# Nanobody design against a Desulfovibrio protein

The target was a large polyvalent protein associated domain-containing protein from Desulfovibrio, possibly just one domain of it.

Target sequence: MEDANGIYYYPNPSLPQVRVYVRRAEDGTIEFRMWDAEHDEVWEKHGWISMDVVNAAIELFGTERGDNWHPEAIYDASVAEALLQDKERK

The site combined a largely nonpolar helical face with neighbouring loops and strands bearing aromatic and charged side chains. The binder was a 122-residue nanobody that met it with all three CDR loops and part of the framework.

Starting nanobody: QVQLQESGGGLVQAGGSLRLSCAVSGSSISDFITGWYRQAPGKQREFVASINGSGRTLYRDSVKGRFTISRDNAKNTVYLQMNSLKPEDTAVYYCNAVRIGSYGPGFLEEYWGQGTQVTVSS

Modelled complex:
Amino acid sequence: MEDANGIYYYPNPSLPQVRVYVRRAEDGTIEFRMWDAEHDEVWEKHGWISMDVVNAAIELFGTERGDNWHPEAIYDASVAEALLQDKERK
Amino acid sequence: QVQLQESGGGLVQAGGSLRLSCAVSGSSISDFITGWYRQAPGKQREFVASINGSGRTLYRDSVKGRFTISRDNAKNTVYLQMNSLKPEDTAVYYCNAVRIGSYGPGFLEEYWGQGTQVTVSS
Repeated sequence: MEDANGIYYYPNPSLPQVRVYVRRAEDGTIEFRMWDAEHDEVWEKHGWISMDVVNAAIELFGTERGDNWHPEAIYDASVAEALLQDKERK
Repeated sequence: QVQLQESGGGLVQAGGSLRLSCAVSGSSISDFITGWYRQAPGKQREFVASINGSGRTLYRDSVKGRFTISRDNAKNTVYLQMNSLKPEDTAVYYCNAVRIGSYGPGFLEEYWGQGTQVTVSS
């Protein structure tokens, strides 16, 4: 999917009010930015977060939050790479 | 307003040591994963080490045993002790802090410092 903010996917297709935008940074890393139609502050406070920071958060917050936080379902590197490669093709 | 200020970079000979500091203002480090990332010219930024609010740590494999991340809650500061430094450790080192925001099932808030140069000469 694409709009004025860029390319995005739905981390939960049953909840389309939440989107994850993806971009490739200048150094080639994948970056993610969350958008929530019901919470305007999410876009500004999240910002563009790189996959390496997301990986550290998955590792270190997952053990403290138990099963209530599922960042790997939200920040999907395989979906992000596929979307970015499709856009980058001629 | 959360702000991160790095210090402790410099020039050092191979085999030497440096300690980087990341002073956090505007919020307690207990709410964050705070860590260090580095970028050499022309290279992709890479993870170095992180520590969470309970003191659990994560290290890049190439720095394990040489680098130690720690925190001082009273000073609201995170440290990176770098021992046995090698020329390939030369980079700008950036402090990063992330926490889970109030909304959303994985909403993250992220903050960066400005970076401090570490140069290891042979």

All structures and binding effects described here were computed, not measured. Residues are numbered sequentially along each chain, without an antibody numbering scheme.

## 1. Glu109Thr

In the starting design, which served as the first lead, CDR3 residue Glu109 lay against target Lys45. Replacing it with threonine weakened the modelled interaction. Thr109 only grazed target Lys45 and His46, and several contacts shifted elsewhere. The longer, negatively charged glutamate probably suited the lysine better.

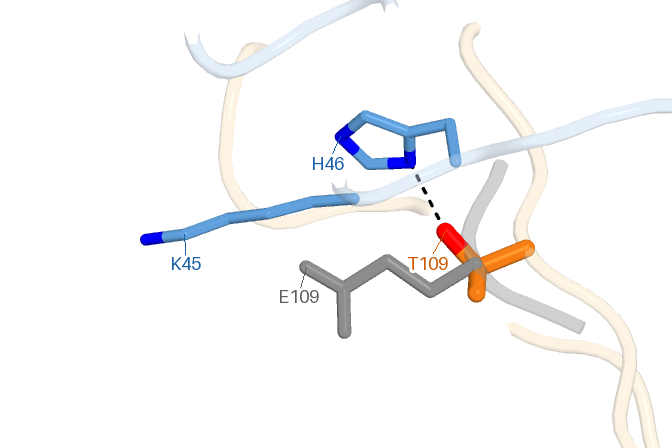
Glu109Thr beside target Lys45 and His46, with the old side chain gray, the new one orange and target residues blue. Here and below, any dashes link polar atoms that lie close in one sampled model; the discussion ignores those that don't recur across predictions.

## 2. Ile33Tyr/Asn96Leu

Ile33 in CDR1 touched target Ala57, Leu60 and Phe61, while Asn96 in CDR3 touched target Val53. The modelled interaction became far weaker, and the nanobody could not be placed reliably. Extra bulk against the helix may have been responsible, but the two replacements could not be judged separately.

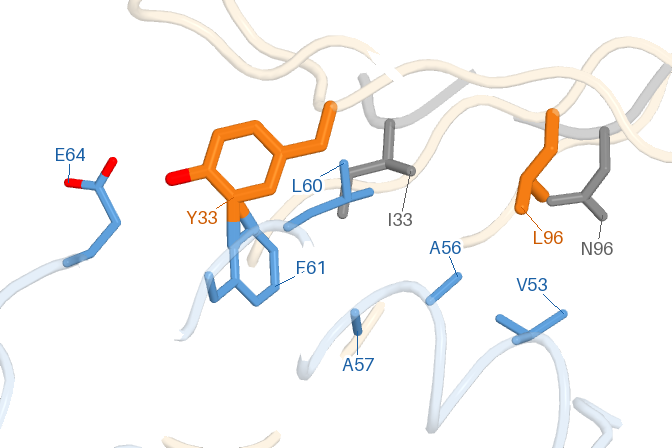
Ile33Tyr/Asn96Leu with target Val53, Ala57, Leu60 and Phe61.

## 3. Leu108Asn

Leu108 in CDR3 sat among target Ile49, Ala57, Trp69 and Tyr75. With asparagine there, predicted binding fell sharply and no dependable binding geometry emerged. Asparagine is close to leucine in size, so the likely cost was burying a polar amide in a hydrophobic pocket.

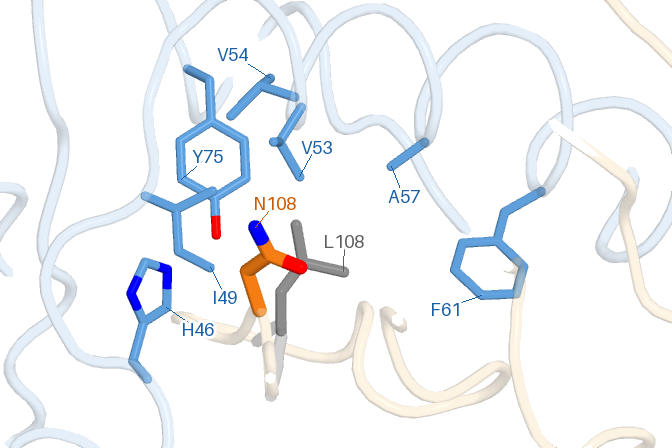
Leu108Asn laid onto the earlier design's pose, with target Ile49, Val54, Ala57 and Tyr75.

## 4. Leu58Lys/Phe107Asp

Leu58 in CDR2 rested on target Ala56, Glu59 and Leu60, and Phe107 in CDR3 on target Met34, Val42, Lys45 and His46. This variant had a much weaker modelled interaction and an uncertain placement. Both replacements put charge where a nonpolar side chain had packed, and either could have caused the loss.

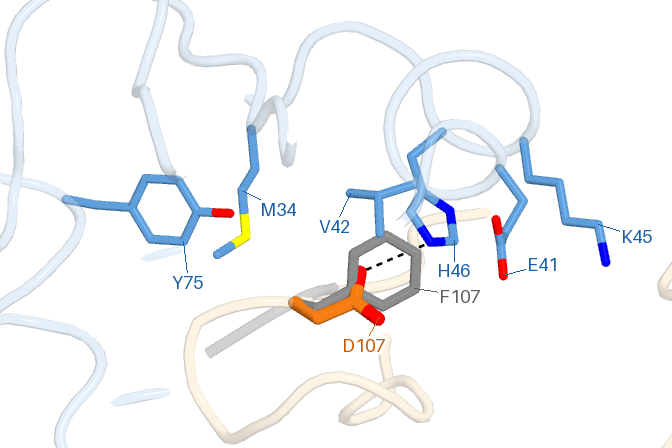
Phe107Asp with target Met34, Val42, Lys45 and His46.

## 5. Tyr103Lys

Tyr103 in CDR3 contacted target His39 and Glu41. Lysine left the modelled interaction about as strong as before and was not kept. It reached the same two residues, suggesting that this contact did not require an aromatic ring.

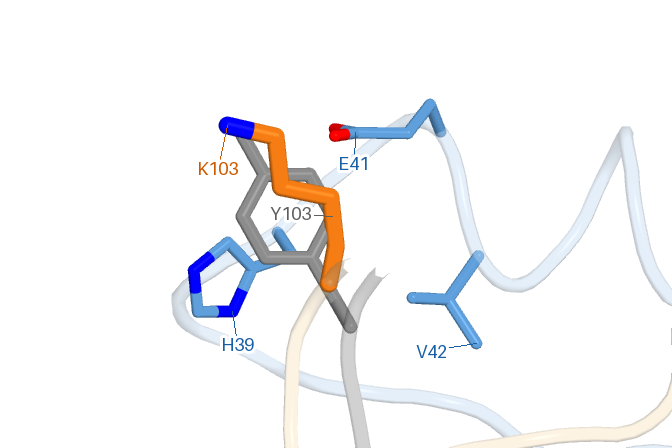
Tyr103Lys near target His39, Glu41 and Val42.

## 6. Gly106Glu

Gly106 in CDR3 made a backbone hydrogen bond to target Tyr75. Predicted strength was essentially unchanged with glutamate, so the current lead stayed. Glu106 formed a salt bridge with target Arg65 and leaned on Trp69, while the backbone of binder Leu108 took over the bond to Tyr75. These gains may only have offset the cost of desolvating a charge and losing glycine's flexibility.

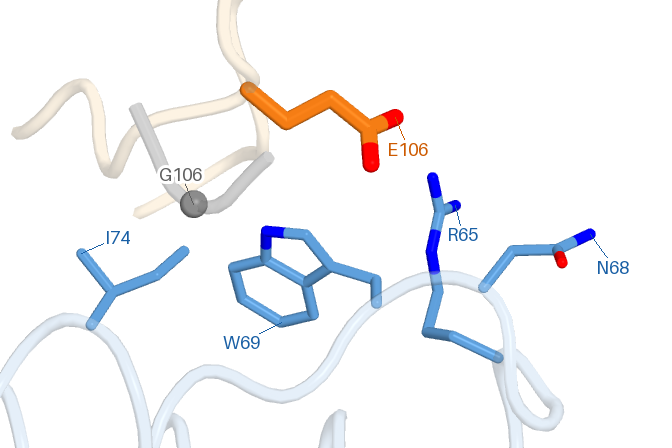
Gly106Glu near target Arg65 and Trp69.

## 7. Thr57Ser/Glu110Lys

Thr57 in CDR2 just brushed target Leu60, and Glu110 in CDR3 lay on target Ile49. Together the replacements greatly weakened the modelled interaction. Ser57 had no consistent contact, whereas Lys110 kept target Ile49, added Gly47 and hydrogen-bonded to the Trp48 backbone. Binder Arg45 lost its bond to target Asp27, but that had also happened in the two neutral variants, so the contacts did not explain the drop.

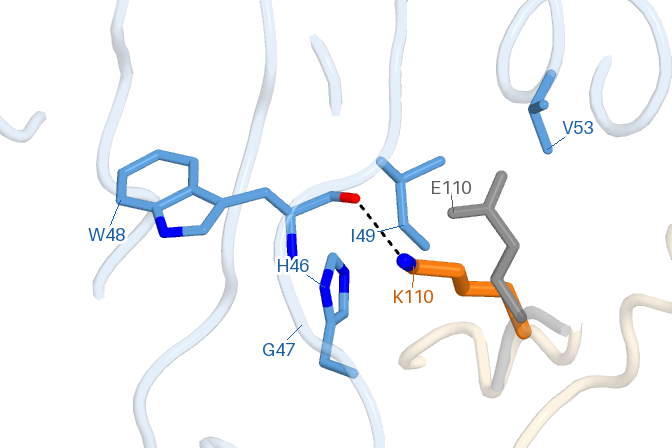
Glu110Lys with target Gly47, Trp48 and Ile49.

## 8. Leu108His

Histidine replaced the leucine enclosed by target Ile49, Ala57, Trp69 and Tyr75. The modelled interaction was far weaker, with no trustworthy arrangement of the complex. As with asparagine, a polar group probably matched this pocket poorly.

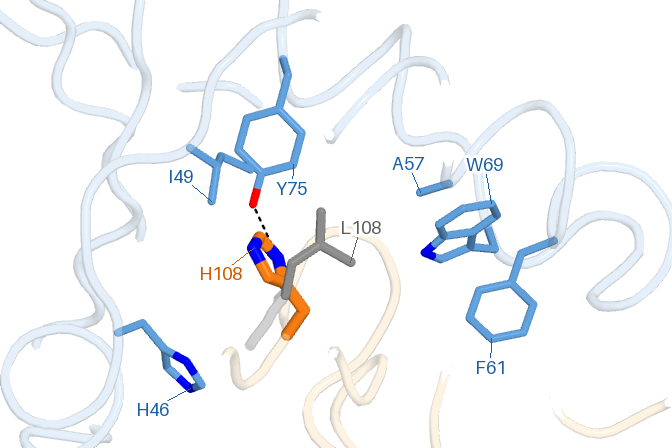
Leu108His among target Ile49, Ala57, Trp69 and Tyr75.

## 9. Leu108Tyr/Glu110Tyr

Tyrosines replaced both the pocket residue Leu108 and nearby Glu110, which shared its contact with target Ile49. Predicted binding weakened greatly. Tyr108 now met target Phe61, Pro71, Ile74 and Tyr75 and bonded to the Trp69 backbone, leaving Ile49 and Ala57. Tyr110 touched target His46, Ile49 and Val53 and formed hydrogen bonds with Lys45 and Tyr75. The new contacts may not have compensated for leucine's fit, although either replacement could have been at fault.

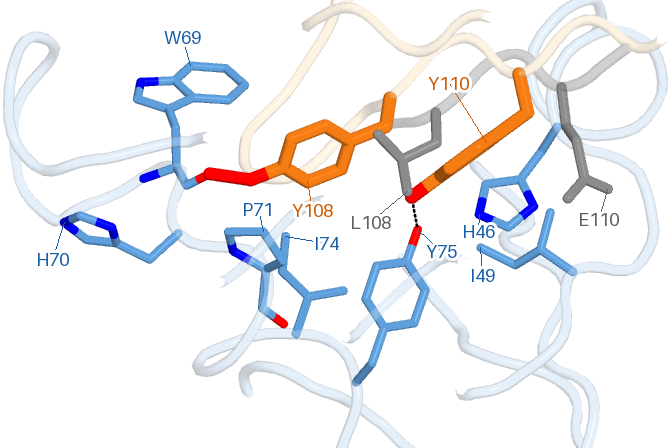
Leu108Tyr/Glu110Tyr with target His46, Ile49, Trp69, Pro71 and Tyr75.

## 10. Ile33Val/Gly101Ser

Ile33 lay against target Ala57, Leu60 and Phe61, while Gly101 in CDR3 had no lasting target contact. The modelled interaction grew stronger, and this variant became the current lead.

Val33 retained target Leu60 and Phe61, and Ser101 hydrogen-bonded to target His46. CDR3 packing also shifted: Tyr103, Phe107 and Leu108 gained target Met34, Ile74 and Val54 respectively, while Tyr103 left Glu41 and Phe107 left Val42 and His46. The smaller side chain at the helix, the new hydrogen bond or both may have helped.

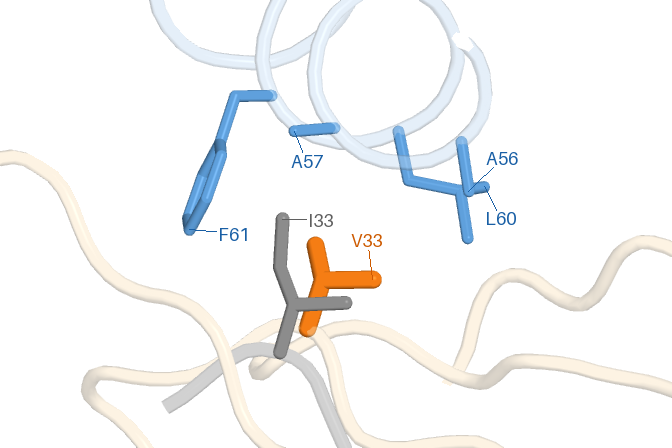
Ile33Val facing target Ala56, Ala57, Leu60 and Phe61.

## 11. Ser54Arg/Leu58Lys

In the current lead's CDR2, Ser54 hydrogen-bonded to target Glu64 and Leu58 rested on target Glu59 and Leu60. The pair made the modelled interaction much weaker and left the docking unresolved. Although positive charges might seem suited to these glutamates, the long side chains may have disrupted a short hydrogen bond, nonpolar packing or both.

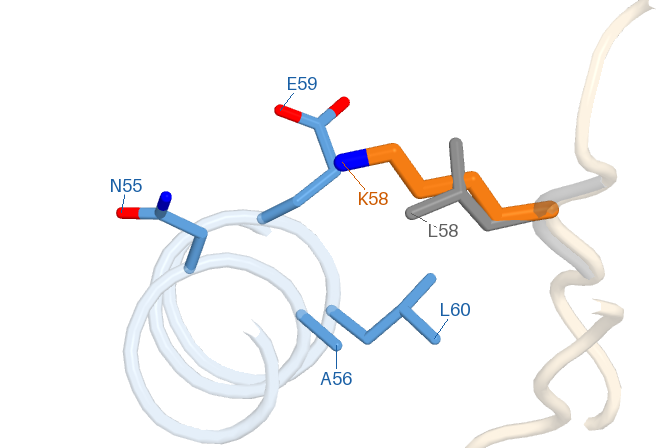
Leu58Lys laid onto the earlier design's pose, near target Ala56, Glu59 and Leu60.

## 12. Ile51Tyr

Ile51 in CDR2 made only glancing contact with target Leu60. Tyrosine caused a large fall in predicted binding. It found no regular partner on the target, and the nanobody shifted, with framework Tyr37 losing target Asp52 and Val53. This position usually faces the nanobody's core, so the larger ring may have distorted the binding surface from within.

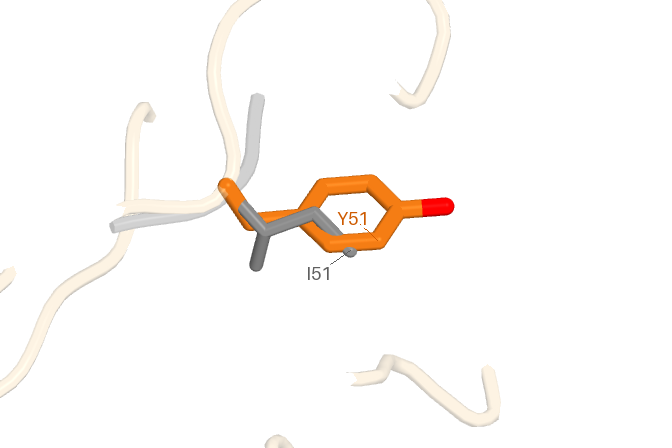
Ile51Tyr with the old binder laid onto the new pose and no target residue close enough to draw.

## 13. Asn96Thr

Binder Asn96, which touched target Val53, was changed on its own to threonine. A far weaker modelled interaction followed, without a reliable pose. Threonine's branching near the backbone, or loss of the amide, may have disturbed the base of CDR3. A need for that amide would also fit the earlier variant containing Asn96Leu.

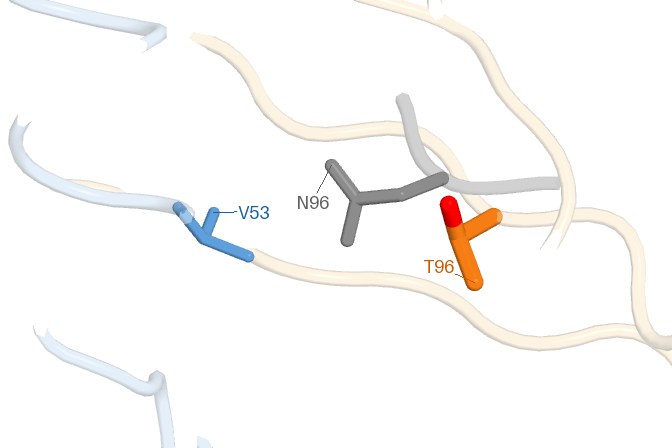
Asn96Thr beside target Val53.

## 14. Ile100Pro

Ile100 in CDR3 nestled against target Phe61, Arg65 and Trp69. Proline strengthened the modelled interaction and joined Val33 and Ser101 in the current lead. It touched the same residues, so contacts alone did not explain the gain. Its ring may have held the loop in a suitable shape while preserving nonpolar contact with the aromatics.

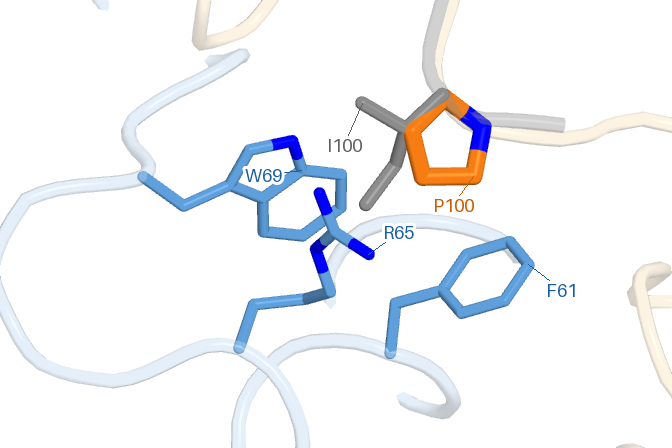
Ile100Pro with target Phe61, Arg65 and Trp69.

## 15. Asp31Tyr/Gly106Tyr

Asp31 in CDR1 skimmed target Phe61, and Gly106 lightly contacted target Trp69, His70, Pro71, Ile74 and Tyr75. With both changed to tyrosine, the modelled interaction weakened sharply. Tyr31 stayed peripheral and Tyr106 lay on target Trp69, but binder Ser101 lost its bond to His46, Val98 left Ala57 and Tyr103 left Met34. A bulky ring may have rearranged CDR3, though neither replacement was tested alone.

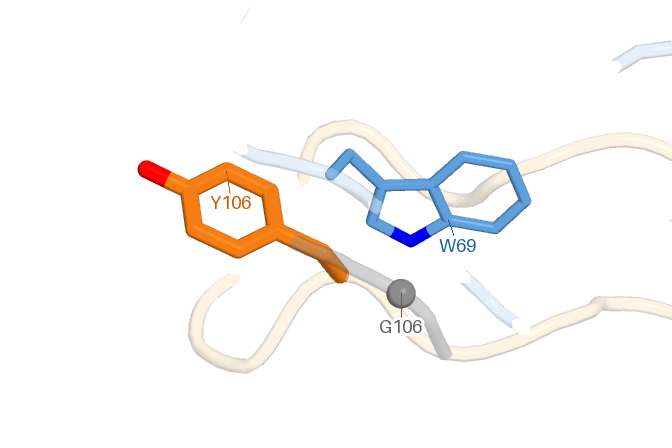
Gly106Tyr near target Trp69, with the old binder laid onto the new pose.

## 16. Leu58His

Binder Leu58 lay across target Glu59 and Leu60. Predicted binding was much weaker with histidine, which held no stable contact. The nanobody moved, separating framework Tyr37 from target Asp52 and breaking the bonds from framework Arg45 to target Asp27 and Ser50. Leucine's nonpolar packing probably helped set the orientation, consistent with both Leu58Lys variants.

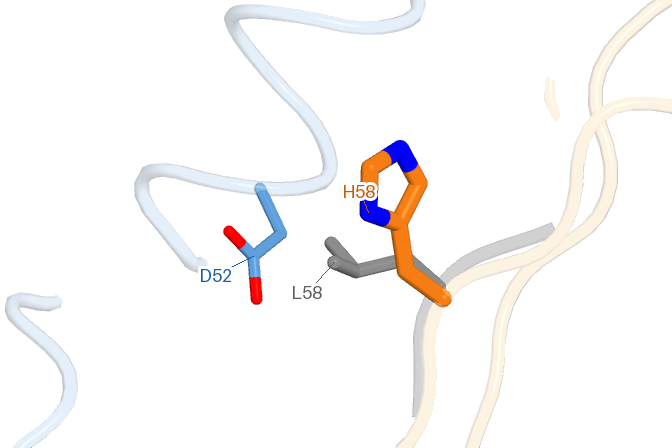
Leu58His and target Asp52, with the old binder laid onto the new pose.

## 17. Val33Leu

Binder Val33 contacted target Ala56, Leu60 and Phe61. Leucine left the modelled interaction far weaker. It kept those contacts and added target Ala57, which binder Val98 lost. Leucine may have crowded its neighbour, and a preference for a compact, beta-branched side chain would fit all the variants at position 33.

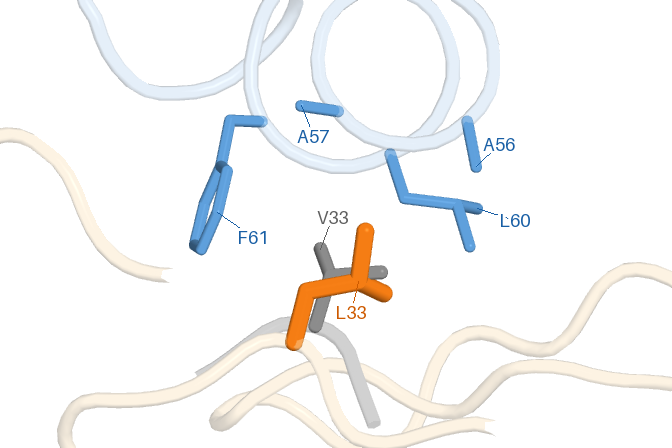
Val33Leu facing target Ala56, Ala57, Leu60 and Phe61.

## The final design and what the target favored

The best design carried Ile33Val/Ile100Pro/Gly101Ser, and its modelled interaction was far stronger than that of the starting nanobody.

Final nanobody: QVQLQESGGGLVQAGGSLRLSCAVSGSSISDFVTGWYRQAPGKQREFVASINGSGRTLYRDSVKGRFTISRDNAKNTVYLQMNSLKPEDTAVYYCNAVRPSSYGPGFLEEYWGQGTQVTVSS

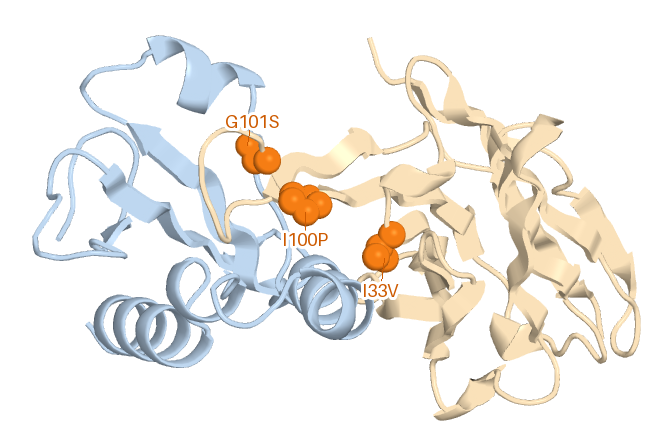
The final complex, with the target pale blue, the binder pale orange and side chains that differ from the start as orange spheres.

The predictions favored closely fitting nonpolar side chains on the binder: Leu108 in the pocket formed by target Ile49, Val54, Ala57, Trp69 and Tyr75, Val33 and Leu58 around target Leu60, and Pro100 against target Phe61 and Trp69. They also favored keeping Asn96 beside target Val53 and the likely structural Ile51. Ser101 offered a small polar partner for target His46, although its benefit was never separated from that of Val33.

Around this core, binder Tyr103 and Phe107 covered target Met34, and framework Tyr37 and Trp112 met target Val53. Polar CDR2 residues engaged target Glu59, Thr63 and Glu64.

The predictions disfavored polar replacements at binder positions 58 and 108 and added bulk at 33 and 51. Glu109 was better retained, as was Glu110 on the less certain evidence of paired replacements. Lysine at 103 and glutamate at 106 were tolerated in the starting design without benefit, and extra contacts alone were a poor guide to stronger predicted binding.